Interviewer: The target is a STAS domain protein from Colwellia: MSKANIVLNHGTLTVSGQLSRHSVAHIKNSEYVNWFAHGAINVDLSDVSKVDTAGLAWLFYLLEQAAHHSCQLSFSNIPEKLTKLITLSGVDGLLPITCD

The starting design is an 82-residue minibinder: MTEKEIRKILLRLLRNMIKIFKILYKKGKKKGDKEFAKRQKRKIKETKIFHKEFKKDPKITPGEAFSKIGIIEGNTDEILNA

Here is the predicted structure of the unmutated complex.
């Protein structure tokens, strides 16, 4: 069961479950428009249990979509496995990360 | 981030996947794990082919590219343990 749960609440986009090719491929364009209709969104990744490189690539796609809608996007609570994948993938420093 | 910038990042991800799969291939050969090594060699080939295709063809969207990346990679635990 390869599902992600993505919920927008009070400017926070909470991603839980699997951040993978199976979970992000089905997201409709109308959802991106709804998420980024406001000026700033923080993506909370604390409950992400599994990641792959497609999921990492999708985070960069989110940045593109947010910028297209003039929305400032940041990421928080990066799981250890995703941090490792970012480093292995050679894209350190390219995601705007908010430290708690 | 523009589509051009996301395409550059995706090309960089593909390039680094090749490097990681080469490391895993060498580890599999050293341990005598022939099936693992053969799997990594196939992933190297597939990643190189797609890297060339994606670089050349602007009709391949970033969405299609991140889906293809996931198909080639398969089990991320192999990469995370490199």
């Amino acid at each position: 069961m390869s599902k992600a749960n993505i919920v927008l609440n009070h400017g926070t986009l909470t991603v839980s479950g699997q951040l993978s090719r199976h979970s992000v491929a089905h997201i409709k364009n109308s959802e991106y428009v709804n998420w980024f209709a406001h000026g700033a969104i923080n993506v909370d990744l604390s409950d992400v249990s599994k990641v792959d490189t497609a999921g990492l690539a999708w985070l960069f796609y989110l940045l593109e979509q947010a910028a297209h809608h003039s929305c400032q996007l940041s990421f928080s609570n990066i799981p250890e496995k995703l941090t490792k994948l970012i480093t292995l993938s050679g894209v350190d420093g390219l995601l705007p990360i908010t430290c708690d | 981030m523009t589509e051009k910038e996301i395409r550059k990042i995706l090309l960089r991800l593909l390039r680094n996947m090749i490097k990681i799969f080469k490391i895993l291939y060498k580890k599999g050969k050293k341990k005598g794990d022939k099936e693992f090594a053969k799997r990594q060699k196939r992933k190297i080939k597939e990643t190189k082919i797609f890297h060339k295709e994606f670089k050349k063809d602007p009709k391949i969207t970033p969405g299609e590219a991140f889906s293809k990346i996931g198909i080639i990679e398969g089990n991320t635990d192999e990469i995370l343990n490199a």

Where do they meet?

Designer: The binder's first helix lies against target Ala57, Phe60 and the stretch around Ser89. Its third helix covers target Thr53, Ala54 and Tyr61, and its fourth reaches target Lys81, Lys84 and Leu85. These structures are computed, and every effect on binding is likewise a prediction, not a measurement.

Interviewer: The start is our current lead. Binder Glu73, in the third helix, hydrogen-bonds to target Thr53 but sits near the like charge of Asp52. Would Glu73→Arg bind more weakly or more strongly?

Designer: Far more weakly, by prediction, and no reliable pose emerges. Despite its opposite charge, arginine probably cannot replace glutamate as a hydrogen-bond acceptor for the target backbone.

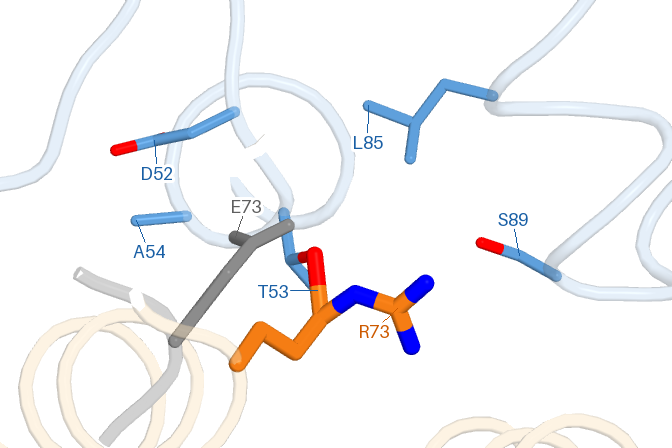
Glu73→Arg, with the old side chain gray, the new one orange, and target residues including Asp52 and Thr53 blue. Each close-up shows one of several predicted models, with close polar atoms joined by dashes; the text follows the consensus of the predictions, so the two can differ.

Interviewer: Binder Phe66, in the same helix, rests against target Val24, Ala57, Trp58 and Tyr61. What is the impact of Phe66→Asp?

Designer: Predicted binding strength decreases. The binder's placement is uncertain, but burying a charge in that hydrophobic patch is probably costly.

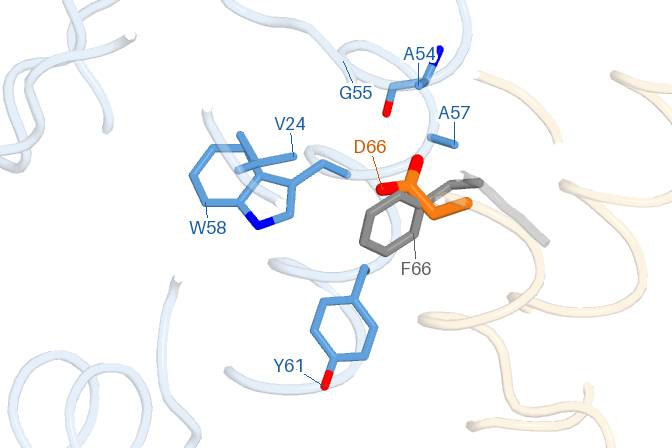
Phe66→Asp beside target Val24, Ala57, Trp58 and Tyr61.

Interviewer: True or false: Glu73→Tyr, replacing the partner of target Thr53, would favor binding.

Designer: False; it is predicted to disfavor binding. There is no dependable pose, though the bulky ring may fit poorly where glutamate meets the target backbone.

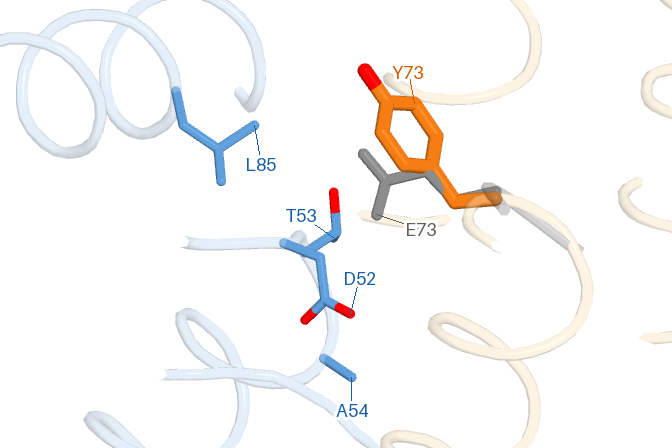
Glu73→Tyr overlaid on the earlier pose, near target Asp52 and Thr53.

Interviewer: In the first helix, Ile9 touches target Phe60 and Leu94, and Arg12 bonds to the backbone of target Gly90. Binder Gly70 grazes target Arg21 and Ala54, and binder Leu80 meets target Lys81, Lys84 and Leu85. Tell me if combining Ile9→Trp, Arg12→Thr, Gly70→Trp and Leu80→Tyr compromises binding.

Designer: Yes, predicted binding is badly compromised, with no trustworthy pose. Tryptophan in place of glycine could crowd the interface, but the blame cannot be assigned to one replacement.

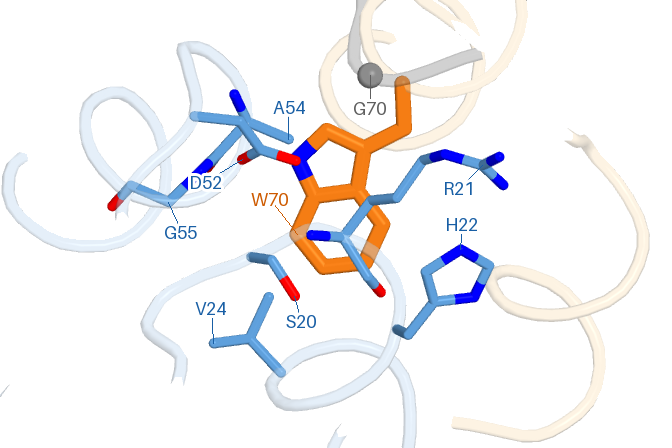
Gly70→Trp overlaid on the earlier pose, near target Arg21, Val24 and Ala54.

Interviewer: Binder Leu13 contacts target Ala57, Ser89 and Val91, binder Ile71 touches target Arg21, and Phe50, in the binder's second helix, has no lasting contact. Could Leu13→Met, Phe50→Leu and Ile71→Leu, together with Glu73→Gln beside target Thr53, cost some grip?

Designer: No, the modelled grip stays about the same. Met13 keeps leucine's partners and adds target Leu56, Leu71 still meets Arg21, and Gln73 bonds to Thr53 but not its backbone. These mild changes may be tolerated or may offset each other. None is carried forward.

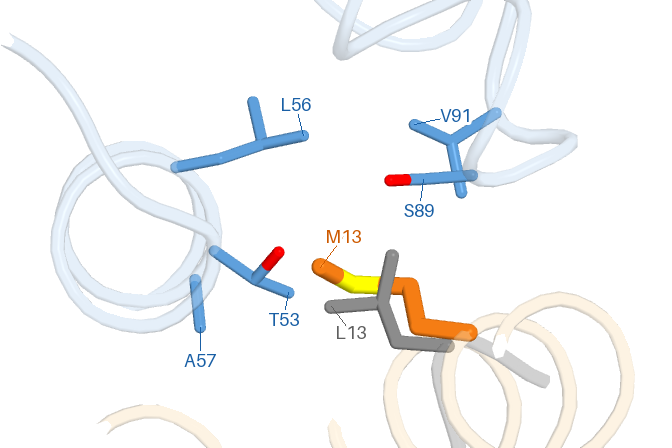
Leu13→Met among target Leu56, Ala57, Ser89 and Val91.

Interviewer: Leu80, in the fourth helix, lies against target Lys81, Lys84 and Leu85. Would Leu80→Tyr alone bind more weakly or more strongly?

Designer: Probably neither; the predictions are roughly equal. Tyrosine keeps Lys81 but shifts toward target Lys50 and Val51, bonding to the latter's backbone. It looks like an even trade, and leucine stays.

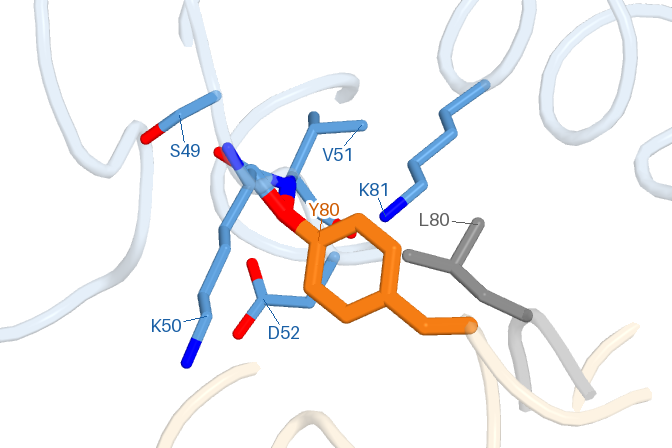
Leu80→Tyr near target Lys50, Val51 and Lys81, with the old binder overlaid on the new pose.

Interviewer: Glu73 bonds to both the side chain and backbone of target Thr53. What does Glu73→Gln do by itself?

Designer: Computed binding strength decreases. Glutamine keeps those bonds, adds one to the backbone of target Ala54 and removes the like charge, so local contacts don't explain the result. Binder Leu80 does lose its bond to target Lys84 and its contact with Leu85, which may matter.

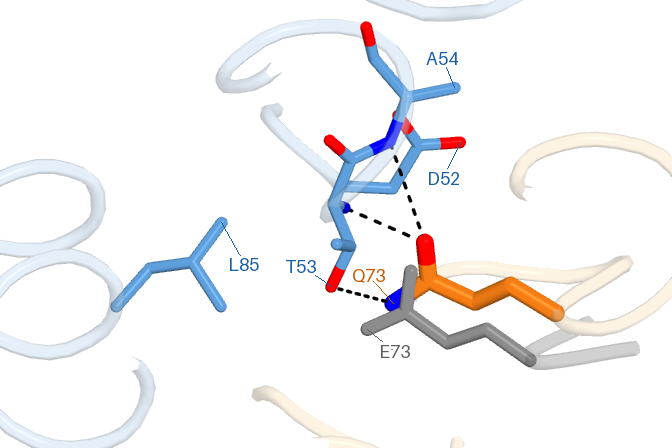
Glu73→Gln beside target Asp52, Thr53 and Ala54.

Interviewer: Leu13 sits in the first helix against target Ala57, Ser89 and Val91. True or false: Leu13→Lys would favor binding.

Designer: False; predicted binding is far weaker, and no clear pose emerges. The likely cost is burying a charge against a mostly nonpolar surface.

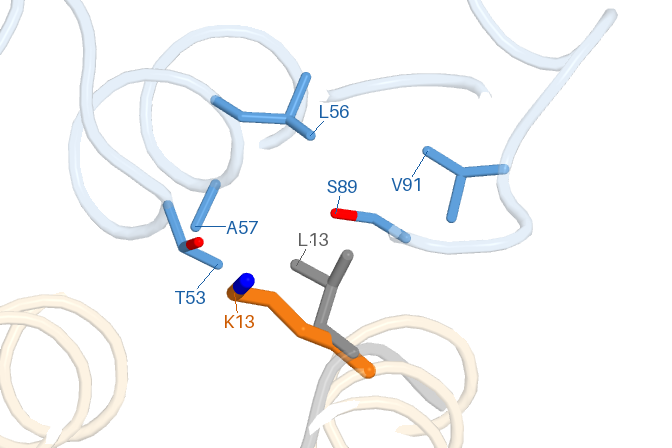
Leu13→Lys overlaid on the earlier pose, near target Ala57, Ser89 and Val91.

Interviewer: Tell me if Phe66→Ile, removing the ring that touches target Val24, Ala57, Trp58 and Tyr61, compromises binding.

Designer: It doesn't; it greatly strengthens predicted binding, and this variant becomes the current lead. Ile66 touches target Ala54, Ala57 and Tyr61, while binder Leu10, Leu13 and Ile71 lose some contact. The contacts alone don't explain the gain, but a compact hydrophobic side chain may let the helix seat better.

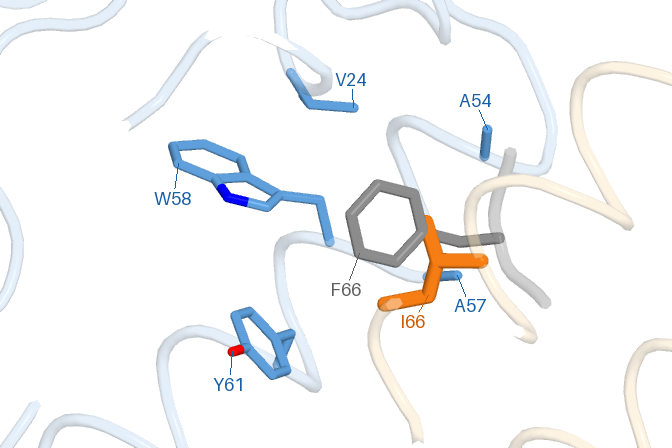
Phe66→Ile among target Val24, Ala54, Ala57, Trp58 and Tyr61.

Interviewer: Met1, at the binder's tip, lies on target Phe60, Leu63 and Glu64. Could Met1→Leu cost some grip?

Designer: Yes, the predicted grip loosens, so methionine stays. Leucine has the same partners, leaving the cause unclear; methionine's flexibility may suit this spot.

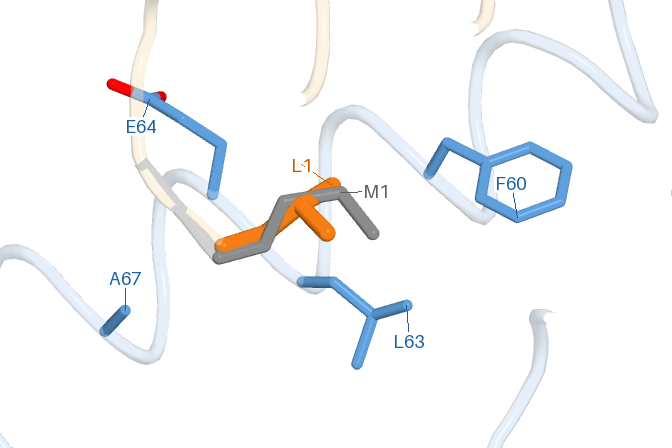
Met1→Leu beside target Phe60, Leu63 and Glu64.

Interviewer: Ile6, in the first helix, touches target Phe60, Tyr61 and Glu64. Would Ile6→Leu bind more weakly than the current lead, or more strongly?

Designer: More strongly, the prediction says, and it is carried forward. Leu6 keeps those partners, and binder Leu10 regains target Ala57. Leucine generally suits helices better, and its different branching may improve the fit.

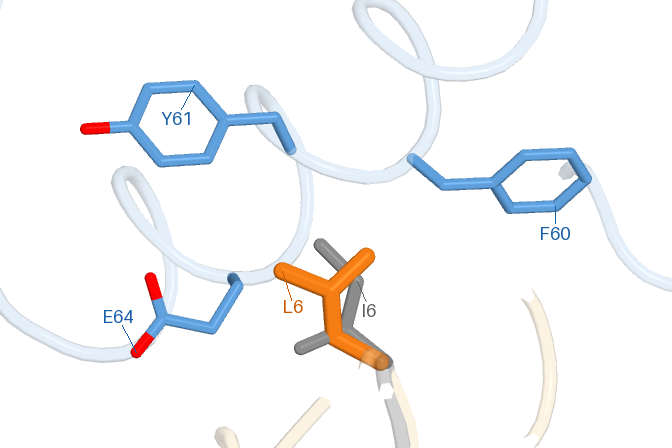
Ile6→Leu against target Phe60, Tyr61 and Glu64.

Interviewer: Binder Asn16 bonds to the backbone of target Ser89, and Glu73 to target Thr53. Binder Ile79 only brushes target Thr53, Leu85 and Leu88, and the terminal Ala82 has no regular partner. What is the joint impact of Asn16→Gly, Glu73→Asp, Ile79→Leu and Ala82→Asn?

Designer: Expected binding strength decreases. Gly16 and Asp73 lose those hydrogen bonds, with Asp73 still near the negative target Asp52, while Leu79 and Asn82 make no lasting contact. The lost bonds are plausible causes, though neither loss is isolated.

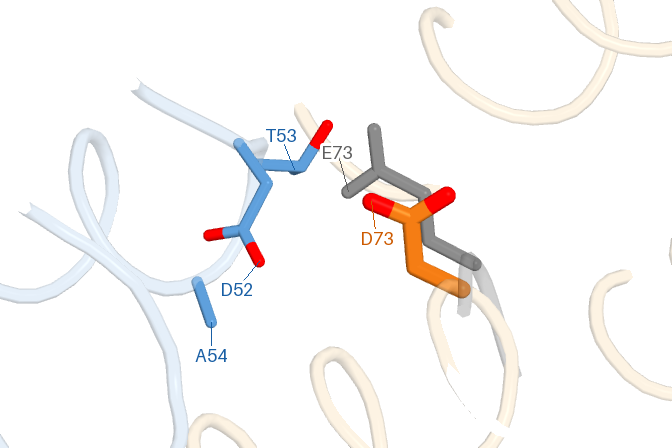
Glu73→Asp near target Asp52, Thr53 and Ala54.

Interviewer: Ser67, in the third helix, has no consistent target contact. True or false: Ser67→Leu would favor binding.

Designer: False; predicted binding is essentially unaffected. Leucine reaches target Ala25, apparently too small a contact to matter alone. The current lead stands.

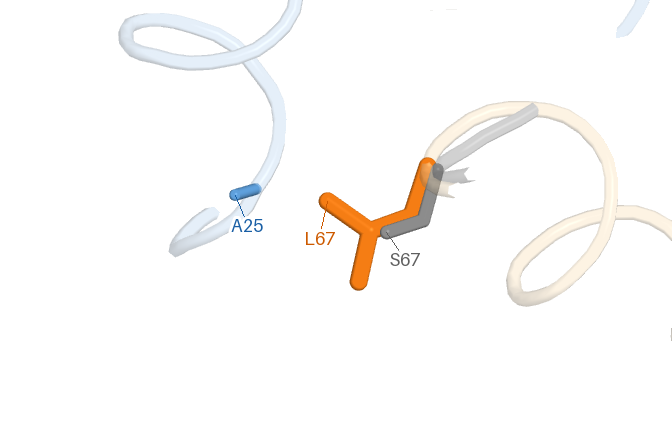
Ser67→Leu beside target Ala25.

Interviewer: Binder Ile69 and Glu73 both meet target Thr53, binder Ile79 skims the target near Leu88, and binder Leu80 holds target Lys84 and Leu85. Tell me if Ile69→Met, Glu73→Asp, Ile79→Val and Leu80→Phe together compromise binding.

Designer: Yes, severely, in the prediction. Met69 moves to target Ala57 and Phe80 to target Lys81, while Asp73 and Val79 hardly reach the target. Loosening the holds on Thr53 and Lys84 at once may be responsible.

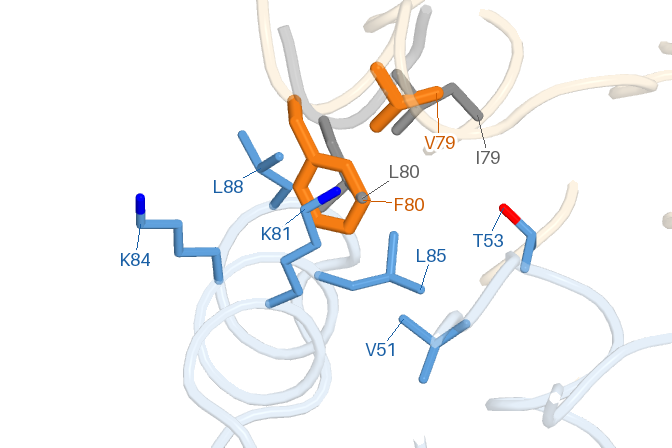
Leu80→Phe and Ile79→Val near target Lys81, Lys84, Leu85 and Leu88.

Interviewer: Binder Ile20 rests on target Leu88, while binder Gly63, Ser67 and Ala82 lack steady partners. Could Ile20→Asn, Gly63→Met, Ser67→Leu and Ala82→Leu cost some grip?

Designer: No, the modelled grip tightens, and all four enter the current lead. Asn20 bonds to the backbone of Leu88, Met63 lies on target Tyr61, and Leu67 on target Ala25. Leu82 touches Leu88 and bonds through its own backbone to target Lys84. A broader interface may explain the gain, but no one replacement earns the credit, and Ser67→Leu alone makes little difference.

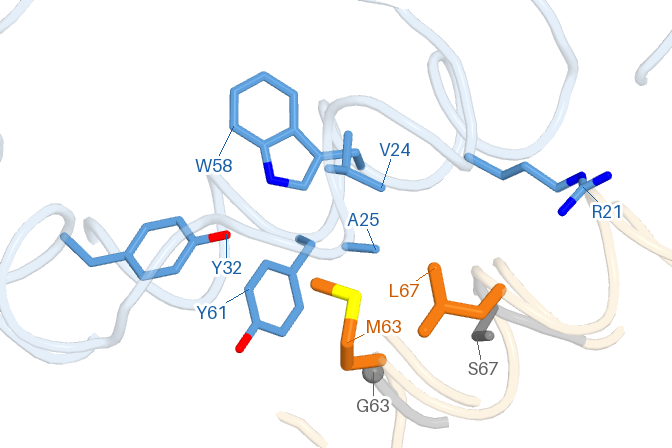
Gly63→Met and Ser67→Leu near target Ala25, Trp58 and Tyr61.

Interviewer: Phe36, in the second helix, makes no stable target contact. Would Phe36→Lys bind more weakly or more strongly?

Designer: Probably neither; computed binding is roughly equal. Lysine also stays off the target, which likely explains it, and the replacement isn't kept.

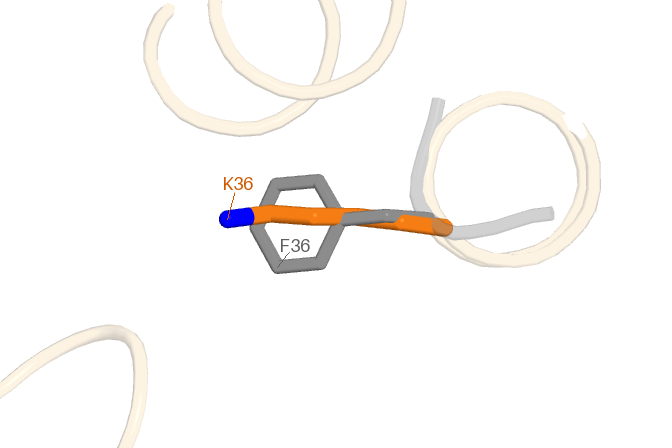
Phe36→Lys, with no target residue close enough to draw.

Interviewer: Glu73 still bonds to target Thr53, close to Asp52. What is the impact of Glu73→His?

Designer: Predicted binding strength is about unchanged, and glutamate stays. Histidine touches and bonds to Thr53, losing the backbone bond but also the charge repulsion. Those may balance, although glutamine's result in the starting design shows that a neutral hydrogen-bonding group is no guarantee.

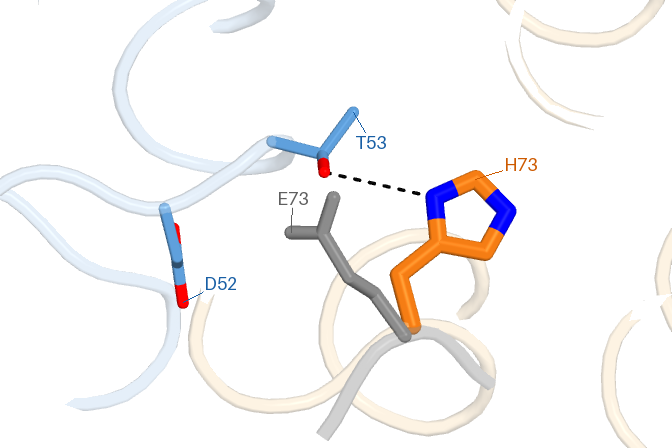
Glu73→His beside target Asp52 and Thr53.

Interviewer: Binder Leu6 touches target Phe60, Tyr61 and Glu64, binder Leu67 touches target Ala25, and binder Ile69 and Glu73 meet target Thr53. True or false: Leu6→Lys, Leu67→Lys, Ile69→Val and Glu73→Trp together would favor binding.

Designer: False; they are predicted to disfavor it heavily, and the binder has no convincing placement. Charges at hydrophobic contacts and a large ring beside Thr53 could each contribute.

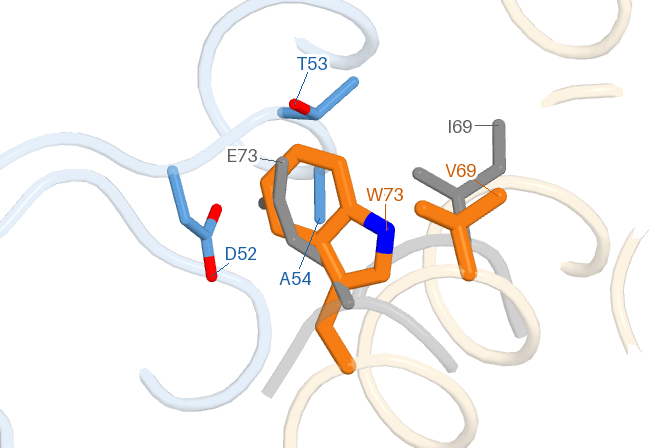
Glu73→Trp and Ile69→Val overlaid on the earlier pose, near target Asp52, Thr53 and Ala54.

Interviewer: Which design comes out best overall?

Designer: The one carrying Ile6→Leu, Ile20→Asn, Gly63→Met, Phe66→Ile, Ser67→Leu and Ala82→Leu. It is predicted to bind far better than the start, with a confidently modelled interface. Its sequence is: MTEKELRKILLRLLRNMIKNFKILYKKGKKKGDKEFAKRQKRKIKETKIFHKEFKKDPKITPMEAILKIGIIEGNTDEILNL

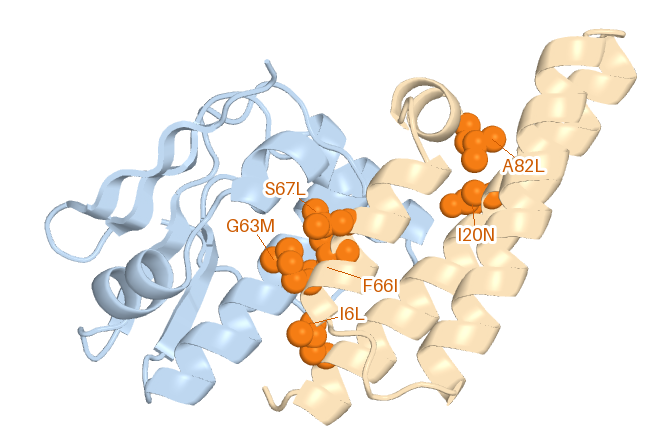
The final complex, with the target pale blue, the binder pale orange, and side chains that differ from the start as orange spheres.

Interviewer: What does this target want from a binder?

Designer: The predictions favor well-fitted hydrophobic side chains over target Ala57, Phe60 and Tyr61: isoleucine at binder position 66 above all, leucine at 6 and 13, and methionine at 1. Around these, the favored design hydrogen-bonds to the target backbone through Arg12, Asn16 and Glu73. Keep glutamate at 73 despite the neighboring target Asp52; among single replacements, only histidine matches it. Binder Asn20, Met63, Leu67 and Leu82 are favored as a group.

The predictions argue against lysine at 13, aspartate at 66, and arginine, tyrosine or glutamine alone at 73. Aspartate or tryptophan at 73 and tryptophan at 70 are also suspect, though they appear only in combinations.